# Side-chain substitutions in a minibinder against an antirepressor protein

The chosen site on this antirepressor protein posed a problem of mixed chemistry. Its mostly helical surface placed lysines, arginines and polar amides beside nonpolar side chains, so a binder had to cover the greasy parts without stranding charges or hydrogen-bonding groups away from water.

Target sequence: MAPDQQQVLLIEGYNALAAKVKRLEEEYPIMPRQNQQLNRFRLFRIIDVLGGKDSNAYKNKHVRAKVQRAFAKDYKEFFEVDIYANTPRGSYKKALGFISDWLPSFEVGAEIRELNKKEI

Starting binder, a 63-residue minibinder: MSEEDREILEAILDMLEDYVDEGEDPDRDDLENFARMYREASRESGPDPALWRRFLRIWRRVQ

In silico complex, binder last:
């Protein structure tokens, strides 16, 4: 086998092994620091959806609990996890996007808007 | 404890207490996340025993 053909086979073998290693690593849970960042992002998103800490919707404990439950359900179903810490490492950027874009149902959103419309 | 960490942990505790006030148990996931965040904050800038006592009251309830 010519030396250049041996180099091609070695490169192809390396690339196949690297791809397999990458897939295995992506199935591991997110790192603790990543989970901490997602937790902060989740907190801030829920507060934002309610209209901020000073909003009537945030001060309504029932509505606040409703939004928390809805987020937890949607997130855990989407990523197919029982706990946030088990979010696949390869899905970390997707998780950031999910949190950033998440909205409650139309009905809950309408409830939030109705509560907040009485603010001056 | 730093004022920023206190505010974050207090908001999380408020939300955990919402479950209890509704007659529900918080997810163990949320309880473990609080404990982890408290430990990190406590290590960096010292404990806040009042926050920890609030958490323990919730945690004992769901045992």
């Amino acid at each position: 086998m010519a030396p250049d053909q041996q180099q091609v086979l070695l490169i192809e073998g390396y690339n196949a092994l690297a791809a397999k290693v990458k897939r295995l690593e992506e199935e591991y849970p997110i790192m603790p620091r990543q989970n901490q960042q997602l937790n902060r992002f989740r907190l801030f998103r829920i507060i934002d959806v309610l209209g901020g800490k000073d909003s009537n919707a945030y001060k309504n404990k029932h509505v606040r609990a409703k939004v928390q439950r809805a987020f937890a359900k949607d997130y855990k179903e989407f990523f197919e996890v029982d706990i946030y810490a088990n979010t696949p490492r390869g899905s970390y950027k997707k998780a950031l996007g999910f949190i950033s874009d998440w909205l409650p149902s139309f009905e809950v959103g309408a409830e939030i808007r109705e509560l907040n419309k009485k603010e001056i | 404890m730093s004022e920023e960490d206190r505010e974050i942990l207090e908001a999380i505790l408020d939300m955990l207490e919402d479950y209890v006030d509704e007659g529900e148990d918080p997810d163990r996931d949320d309880l473990e996340n609080f404990a982890r965040m408290y430990r990190e904050a406590s290590r960096e800038s010292g404990p806040d025993p009042a926050l920890w006592r609030r958490f323990l009251r919730i945690w004992r309830r769901v045992q």

All structures and outcomes were computed, with effects inferred by comparing predicted complexes, and none was measured. Every substitution was made in the binder, and each variant was compared with the template, the best design up to that point. Residues of the antirepressor are marked "target"; all others belong to the binder.

## Aspartate 18 to tryptophan

The binder bearing Trp18 was predicted to underperform the template by a wide margin. Asp18, in the first helix, had formed a salt bridge with target Arg64 and a hydrogen bond with target Gln68. A bulky, neutral indole cannot reproduce that pairing, which may explain why the variant could not be placed reliably on the target.

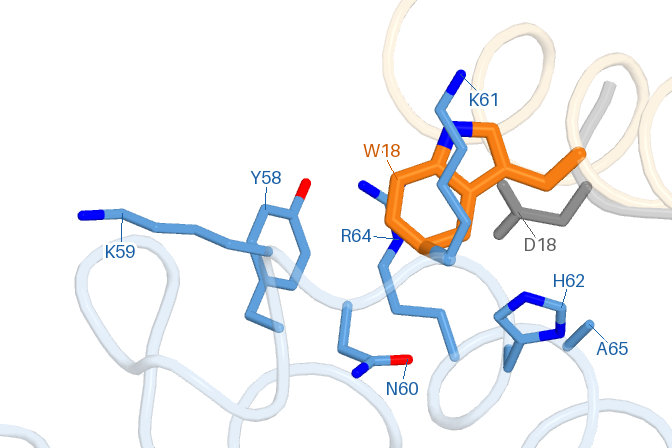
Aspartate 18 to tryptophan near target Lys61, Arg64 and Ala65, with the old side chain in gray, the new one in orange and target residues in blue. Dashes in these pictures mark polar contacts in a single prediction; the text goes by what most predictions agree on, which may be fewer bonds.

## Isoleucine 8 to threonine, alanine 11 to phenylalanine and tyrosine 19 to valine

The Thr8/Phe11/Val19 variant was a worse predicted binder than the template. Within the first helix, Ile8 had grazed target Leu43 and Phe44, Ala11 had rested on target Leu43, and Tyr19 had lain against target Gln68. No dependable complex emerged, and the loss could not be assigned to any one substitution.

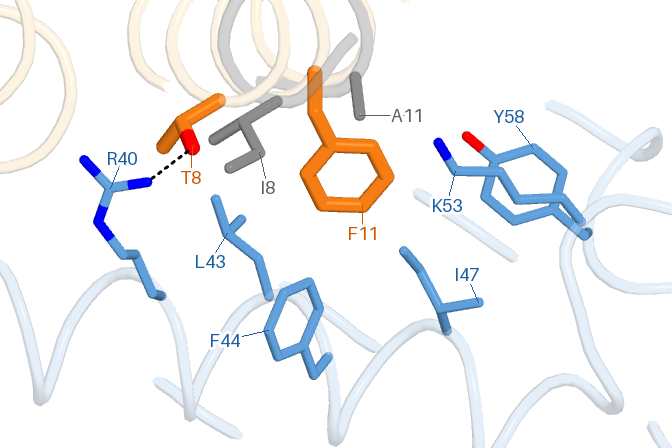
Isoleucine 8 to threonine and alanine 11 to phenylalanine near target Leu43, Phe44 and Ile47.

## Aspartate 14 to glycine, aspartate 18 to asparagine and glutamate 22 to aspartate

Binding was modelled for Gly14, Asn18 and Asp22, which together hurt it severely. The binding mode became uncertain. Asn18 lacked the charge that had paired with target Arg64, and Asp22 was shorter than the glutamate that had hydrogen-bonded to target His62. Glycine may also have destabilized the first helix.

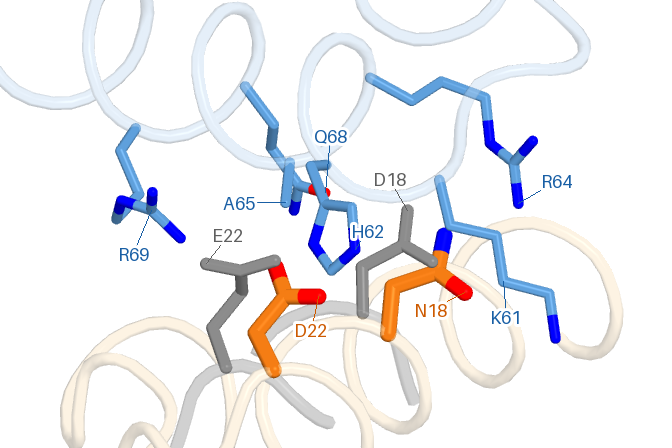
Aspartate 18 to asparagine and glutamate 22 to aspartate near target His62, Arg64 and Gln68.

## Aspartate 14 to tyrosine

The Tyr14 variant's predicted affinity decreased. Asp14 had only skimmed target Tyr58 and Arg64, and the variant gave no trustworthy arrangement, so the contacts offered little explanation. A small acid may simply have suited these basic surroundings better than a large ring.

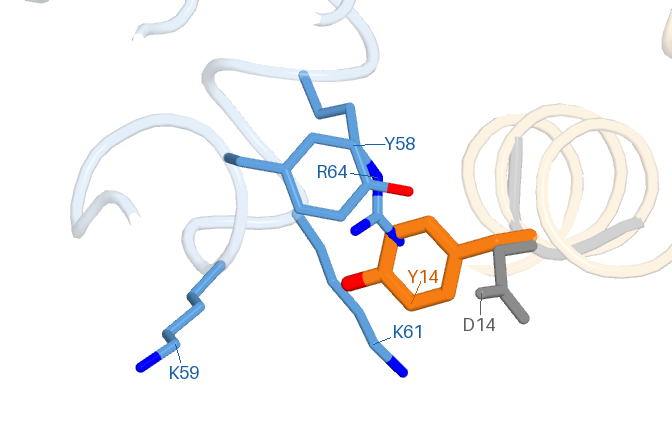
Aspartate 14 to tyrosine, overlaid on the template's pose, near target Tyr58 and Arg64.

## Tyrosine 19 to tryptophan, glutamate 24 to glutamine and aspartate 29 to arginine

The binder with Trp19, Gln24 and Arg29 fell far below the template in the prediction, and its position was unresolved. Glu24, in the loop, had paired with target Arg69, while Asp29, in the second helix, had hydrogen-bonded to the backbone of target Tyr84. Neutralizing one acid and reversing the other probably suited this basic surface poorly, although the larger ring beside target Gln68 could also have contributed.

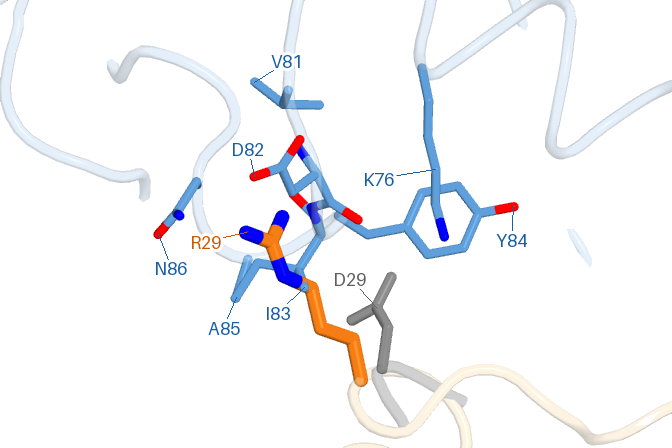
Aspartate 29 to arginine, overlaid on the template's pose, near target Lys76, Ile83 and Tyr84.

## Asparagine 33 to serine

The binder bearing Ser33 was predicted to underperform the template. From the second helix, the amide of Asn33 had hydrogen-bonded to target Asn35 and Asn39. No reliable complex was obtained, but serine's short hydroxyl seemed unlikely to span both partners.

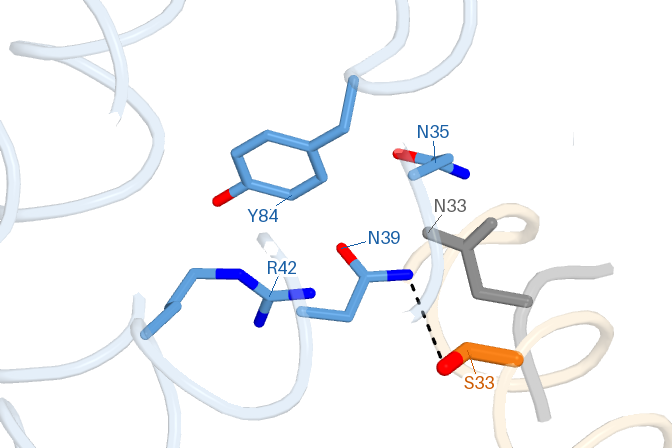
Asparagine 33 to serine near target Asn35 and Asn39.

## Aspartate 18 to methionine, tyrosine 19 to serine and methionine 37 to tyrosine

The Met18/Ser19/Tyr37 variant was a much worse predicted binder than the template and lacked a well-defined orientation. It gave up the salt bridge to target Arg64 and the ring against target Gln68, while adding bulk where Met37 had brushed target Asn39. The result fitted a need for an acid at position 18 without isolating it.

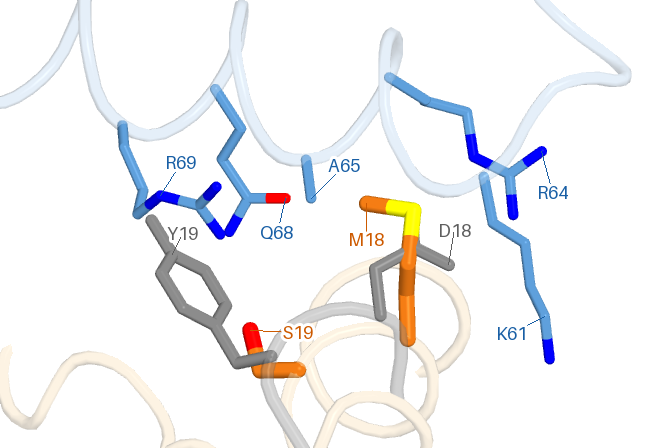
Aspartate 18 to methionine and tyrosine 19 to serine near target Arg64 and Gln68.

## Aspartate 18 to serine, aspartate 29 to phenylalanine and asparagine 33 to threonine

Binding was modelled for Ser18, Phe29 and Thr33, which jointly weakened it. The original residues had made polar contacts with target Arg64, the target Tyr84 backbone and target Asn39, respectively. With the complex left uncertain, disruption of any of these was a plausible cause.

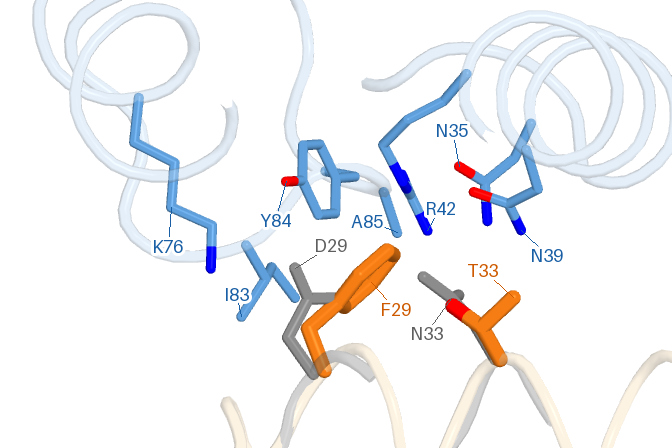
Aspartate 29 to phenylalanine and asparagine 33 to threonine, overlaid on the template's pose, near target Asn39, Ile83 and Tyr84.

## Alanine 11 to leucine

The Leu11 variant's predicted affinity increased. Alanine had reached only target Leu43, whereas leucine also met target Ile47 and Lys53. The longer aliphatic side chain probably buried nonpolar surface that a methyl group had left uncovered. Farther along the helix, Glu22 gained packing against target His62. This variant became the template.

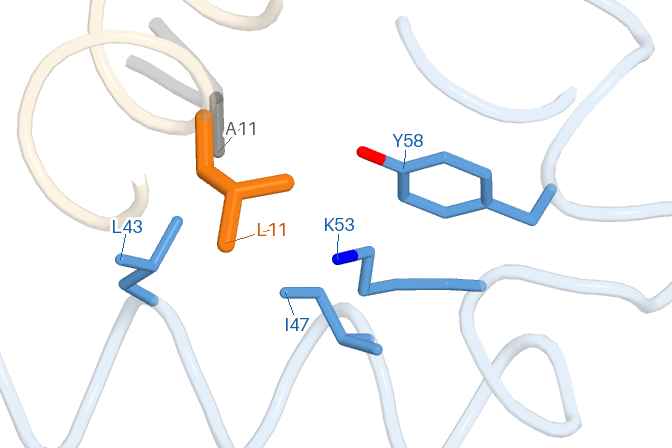
Alanine 11 to leucine near target Leu43, Ile47 and Lys53.

## Glutamate 7 to aspartate, glutamate 24 to aspartate and arginine 36 to asparagine

The binder with Asp7, Asp24 and Asn36 was computed to bind less well than the template. Asp24 kept the salt bridge to target Arg69, but Asp7 lost the one to target Lys53, and Asn36 only grazed target Gln36, against which the arginine had packed. Shorter reach at position 7 or 36 was a possible cause.

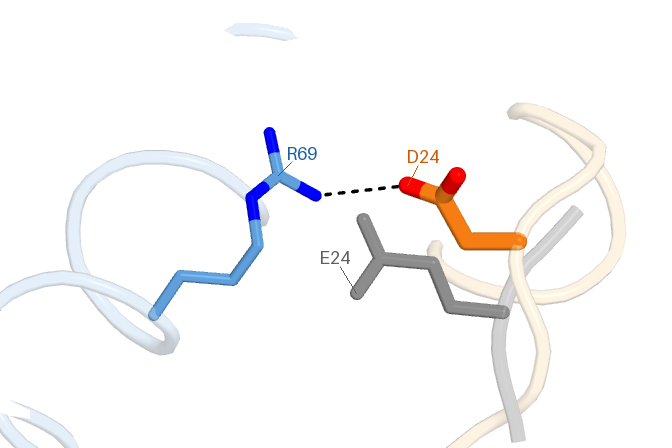
Glutamate 24 to aspartate near target Arg69.

## Leucine 11 to phenylalanine, tyrosine 19 to isoleucine and glutamate 40 to arginine

The binder bearing Phe11, Ile19 and Arg40 was predicted to underperform the template greatly and could not be positioned with confidence. A rigid ring may have fitted poorly where leucine had met target Leu43, Ile47 and Lys53. However, the ring beside target Gln68 was also removed, and a charge near target Arg33 was reversed.

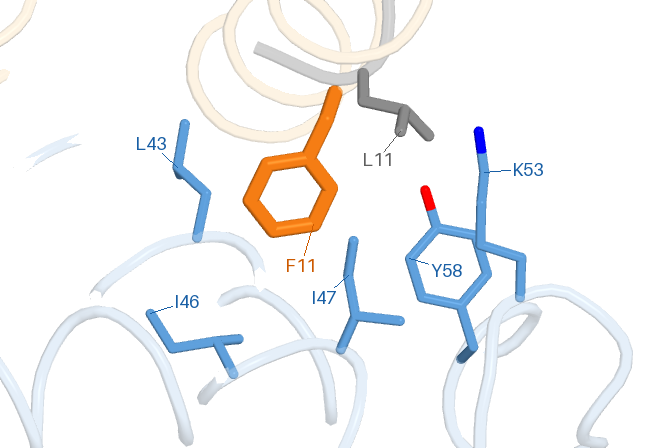
Leucine 11 to phenylalanine near target Leu43, Ile47 and Lys53.

## Glutamate 7 to lysine, aspartate 14 to asparagine and aspartate 27 to isoleucine

The Lys7/Asn14/Ile27 variant was a far worse predicted binder than the template, with no settled binding mode. Glu7 had paired with target Lys53, and Asp27, in the loop, with target Lys76. Removing these acids along with Asp14, and adding a lysine, probably eroded the charge complementarity.

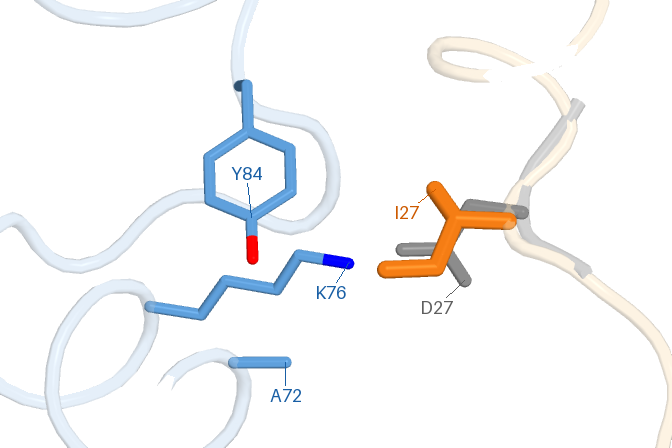
Aspartate 27 to isoleucine, overlaid on the template's pose, near target Ala72, Lys76 and Tyr84.

## Glutamate 10 to arginine, tyrosine 19 to valine and aspartate 30 to valine

Binding was modelled for Arg10, Val19 and Val30, which together helped it. In the second helix, Val30 exchanged a salt bridge with target Arg42 for packing against target Tyr84. Val19 kept only a marginal contact with target Gln68, and position 10 had no persistent partner before or after.

Elsewhere, Glu22 lost packing on target His62 but paired with target Arg69, Asp29 shifted its packing from target Tyr84 to Ala85, and Asp21 lost its salt bridge to target Lys61. Nonpolar cover for the target's tyrosine ring was a plausible, though not isolated, source of the gain. All three substitutions were carried forward.

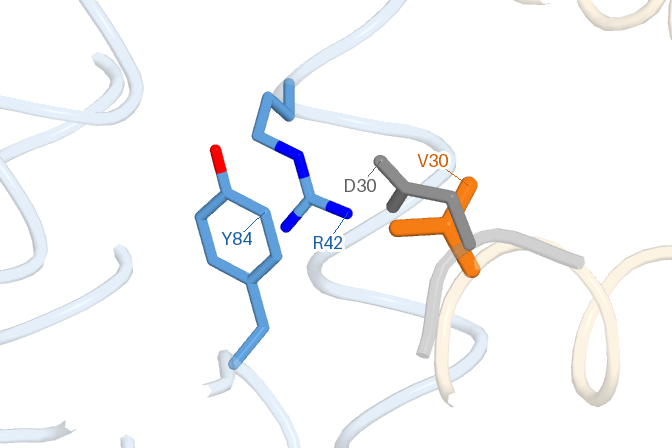
Aspartate 30 to valine near target Arg42 and Tyr84.

## Glutamate 7 to aspartate, isoleucine 8 to glutamine and methionine 15 to valine

The predicted affinity of the Asp7/Gln8/Val15 variant decreased sharply, and no credible complex remained. Met15 had extended from the first helix to target Leu43, Ile46, Arg64 and Gln68. Short, branched valine probably could not fill that space, though the shortened acid near target Lys53 and the polar Gln8 near target Phe44 may have shared responsibility.

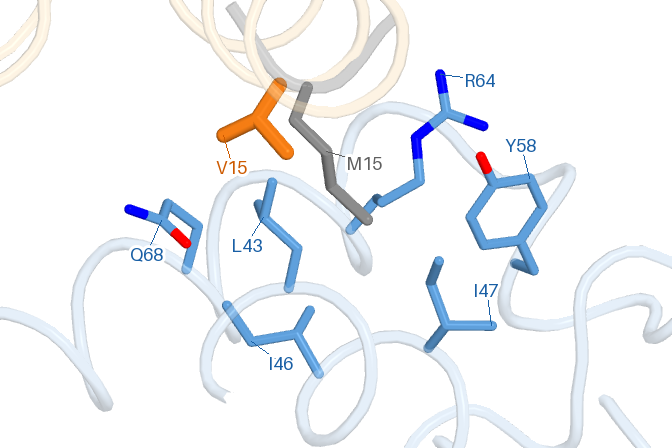
Methionine 15 to valine near target Leu43, Ile46, Arg64 and Gln68.

## Leucine 9 to alanine, leucine 11 to alanine and phenylalanine 34 to tyrosine

The binder with Ala9, Ala11 and Tyr34 trailed the template badly in the prediction, and its placement was unreliable. Neither Leu9 nor Phe34 had made a lasting target contact. Reverting Leu11, which had covered target Leu43, Ile47 and Lys53, was therefore the most evident liability.

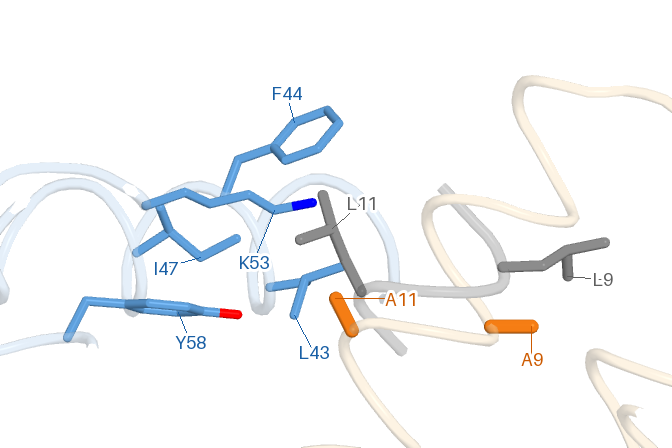
Leucine 9 to alanine and leucine 11 to alanine, shown with target Leu43, Ile47 and Lys53.

## Arginine 36 to lysine

The binder bearing Lys36 was predicted to underperform the template. In the second helix, the arginine had lightly touched target Gln36, and the lysine brushed target Pro32 instead. The distant Leu11 also lost contact with target Lys53. These small changes did not clearly explain the decline.

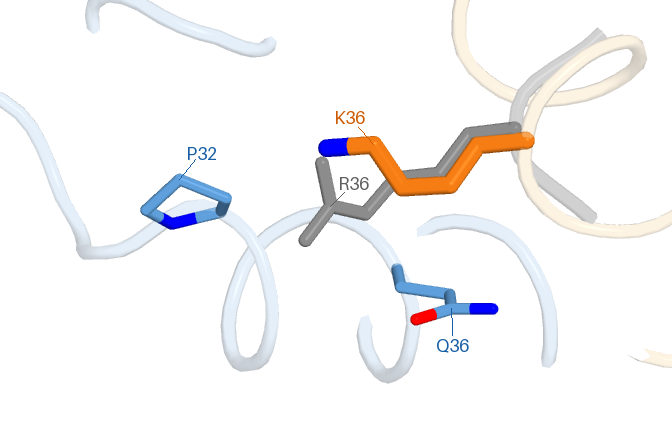
Arginine 36 to lysine near target Pro32 and Gln36.

## Leucine 9 to alanine, proline 26 to alanine and phenylalanine 34 to tyrosine

The Ala9/Ala26/Tyr34 variant was a much better predicted binder than the template. The added hydroxyl of Tyr34, in the second helix, hydrogen-bonded to target Gln68, while positions 9 and 26 stayed without steady target contacts. The first helix also repacked. Glu7 settled against target Lys53, Ile8 met target Phe44, and Leu11 exchanged target Leu43 for Tyr58. Met15 lost its contact with target Ile46 and its backbone hydrogen bond to target Gln68.

Ala9 and Tyr34 had also appeared in a much poorer variant that carried Ala11 and Pro26. Any benefit from them thus seemed to depend on keeping Leu11, replacing the rigid loop proline, or both. This variant became the template.

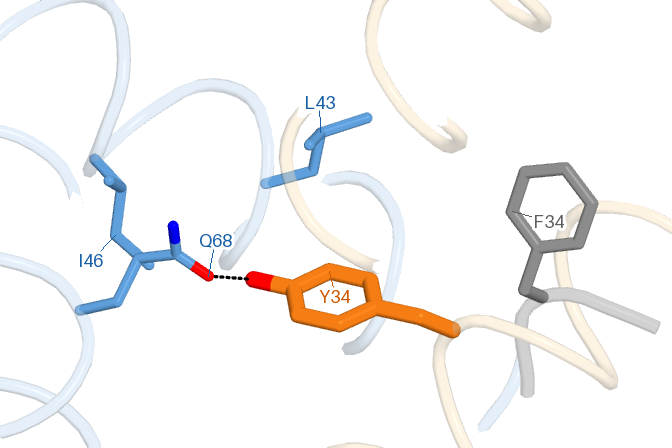
Phenylalanine 34 to tyrosine, with the template overlaid on the variant's pose, near target Leu43, Ile46 and Gln68.

## Glutamate 40 to arginine

Binding was modelled for Arg40, which neither clearly helped nor hurt it. Both side chains lay against target Gln36, and arginine added a hydrogen bond to it. At this edge of the interface, the new bond may have offered little over hydrogen bonding to water. Glu40 was retained.

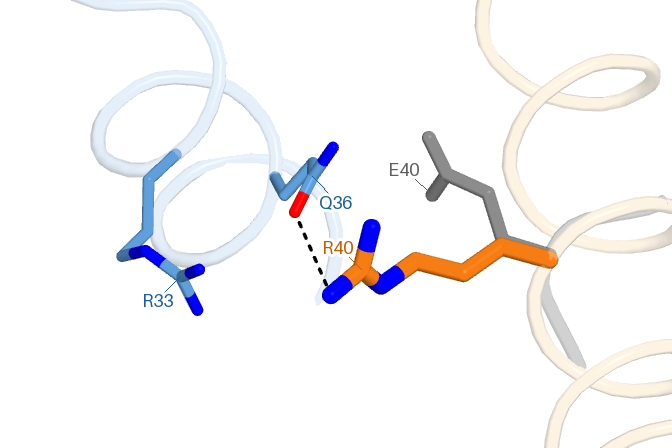
Glutamate 40 to arginine near target Arg33 and Gln36.

## Glutamate 7 to aspartate, glutamate 17 to valine and glutamate 44 to glutamine

The predicted affinity of the Asp7/Val17/Gln44 variant was roughly maintained. Asp7 lost the salt bridge and packing with target Lys53, Val17 skimmed target Lys61 as the glutamate had, and Gln44 lost a faint contact with target Gln36. Met15 regained target Ile46. The Glu7 salt bridge therefore appeared dispensable here, unless other changes offset its loss. The template was unchanged.

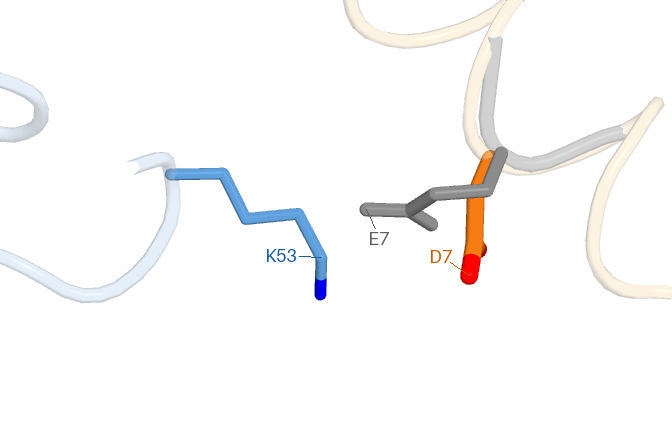
Glutamate 7 to aspartate near target Lys53.

## Final design and preferences of the site

The best design carried Ala9, Arg10, Leu11, Val19, Ala26, Val30 and Tyr34. It was predicted to bind far better than the starting binder, with a confidently modelled interface.

Final binder: MSEEDREIARLILDMLEDVVDEGEDADRDVLENYARMYREASRESGPDPALWRRFLRIWRRVQ

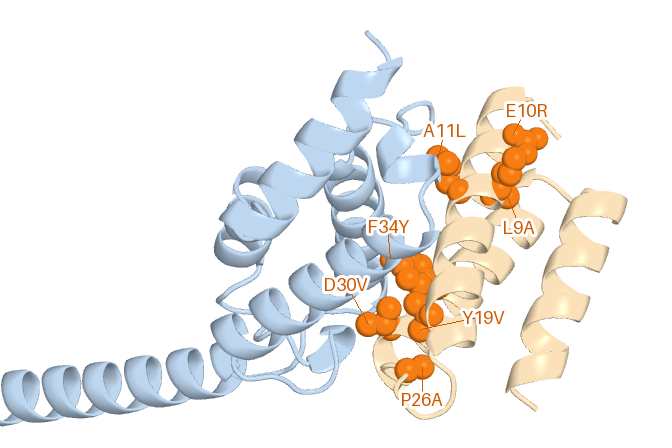
The final complex, with the target in pale blue, the binder in pale orange and side chains that differ from the start as orange spheres.

The predictions favored aliphatic side chains with sufficient reach along the first helix. In the final model, Ile8, Leu11 and Met15 together covered target Leu43, Phe44, Ile47 and Tyr58, and Leu11 was the only substitution shown to improve predicted binding on its own. On the second helix, Val30 against target Tyr84 and Tyr34 bonded to target Gln68 belonged to favored combinations.

Around this nonpolar core, the predictions favored acids facing the target's basic residues. Asp18, paired with target Arg64 and Gln68, had the strongest support, since every variant replacing it fared worse. Asp21 met target Lys61, Glu22 met target Arg69, and Asp27 and Asp29 met target Lys76. Hydrogen bonds from Asp14 to target Tyr58 and from the Asn33 amide to target Asn35 and Asn39 added to this polar rim, whereas position 40 accepted either charge.

The predictions disfavored large rings at positions 14 and 18, serine at 33 and lysine at 36. On the weaker evidence of combined substitutions, they also argued against phenylalanine at 11, valine at 15 and removing several lysine- or arginine-facing acids at once.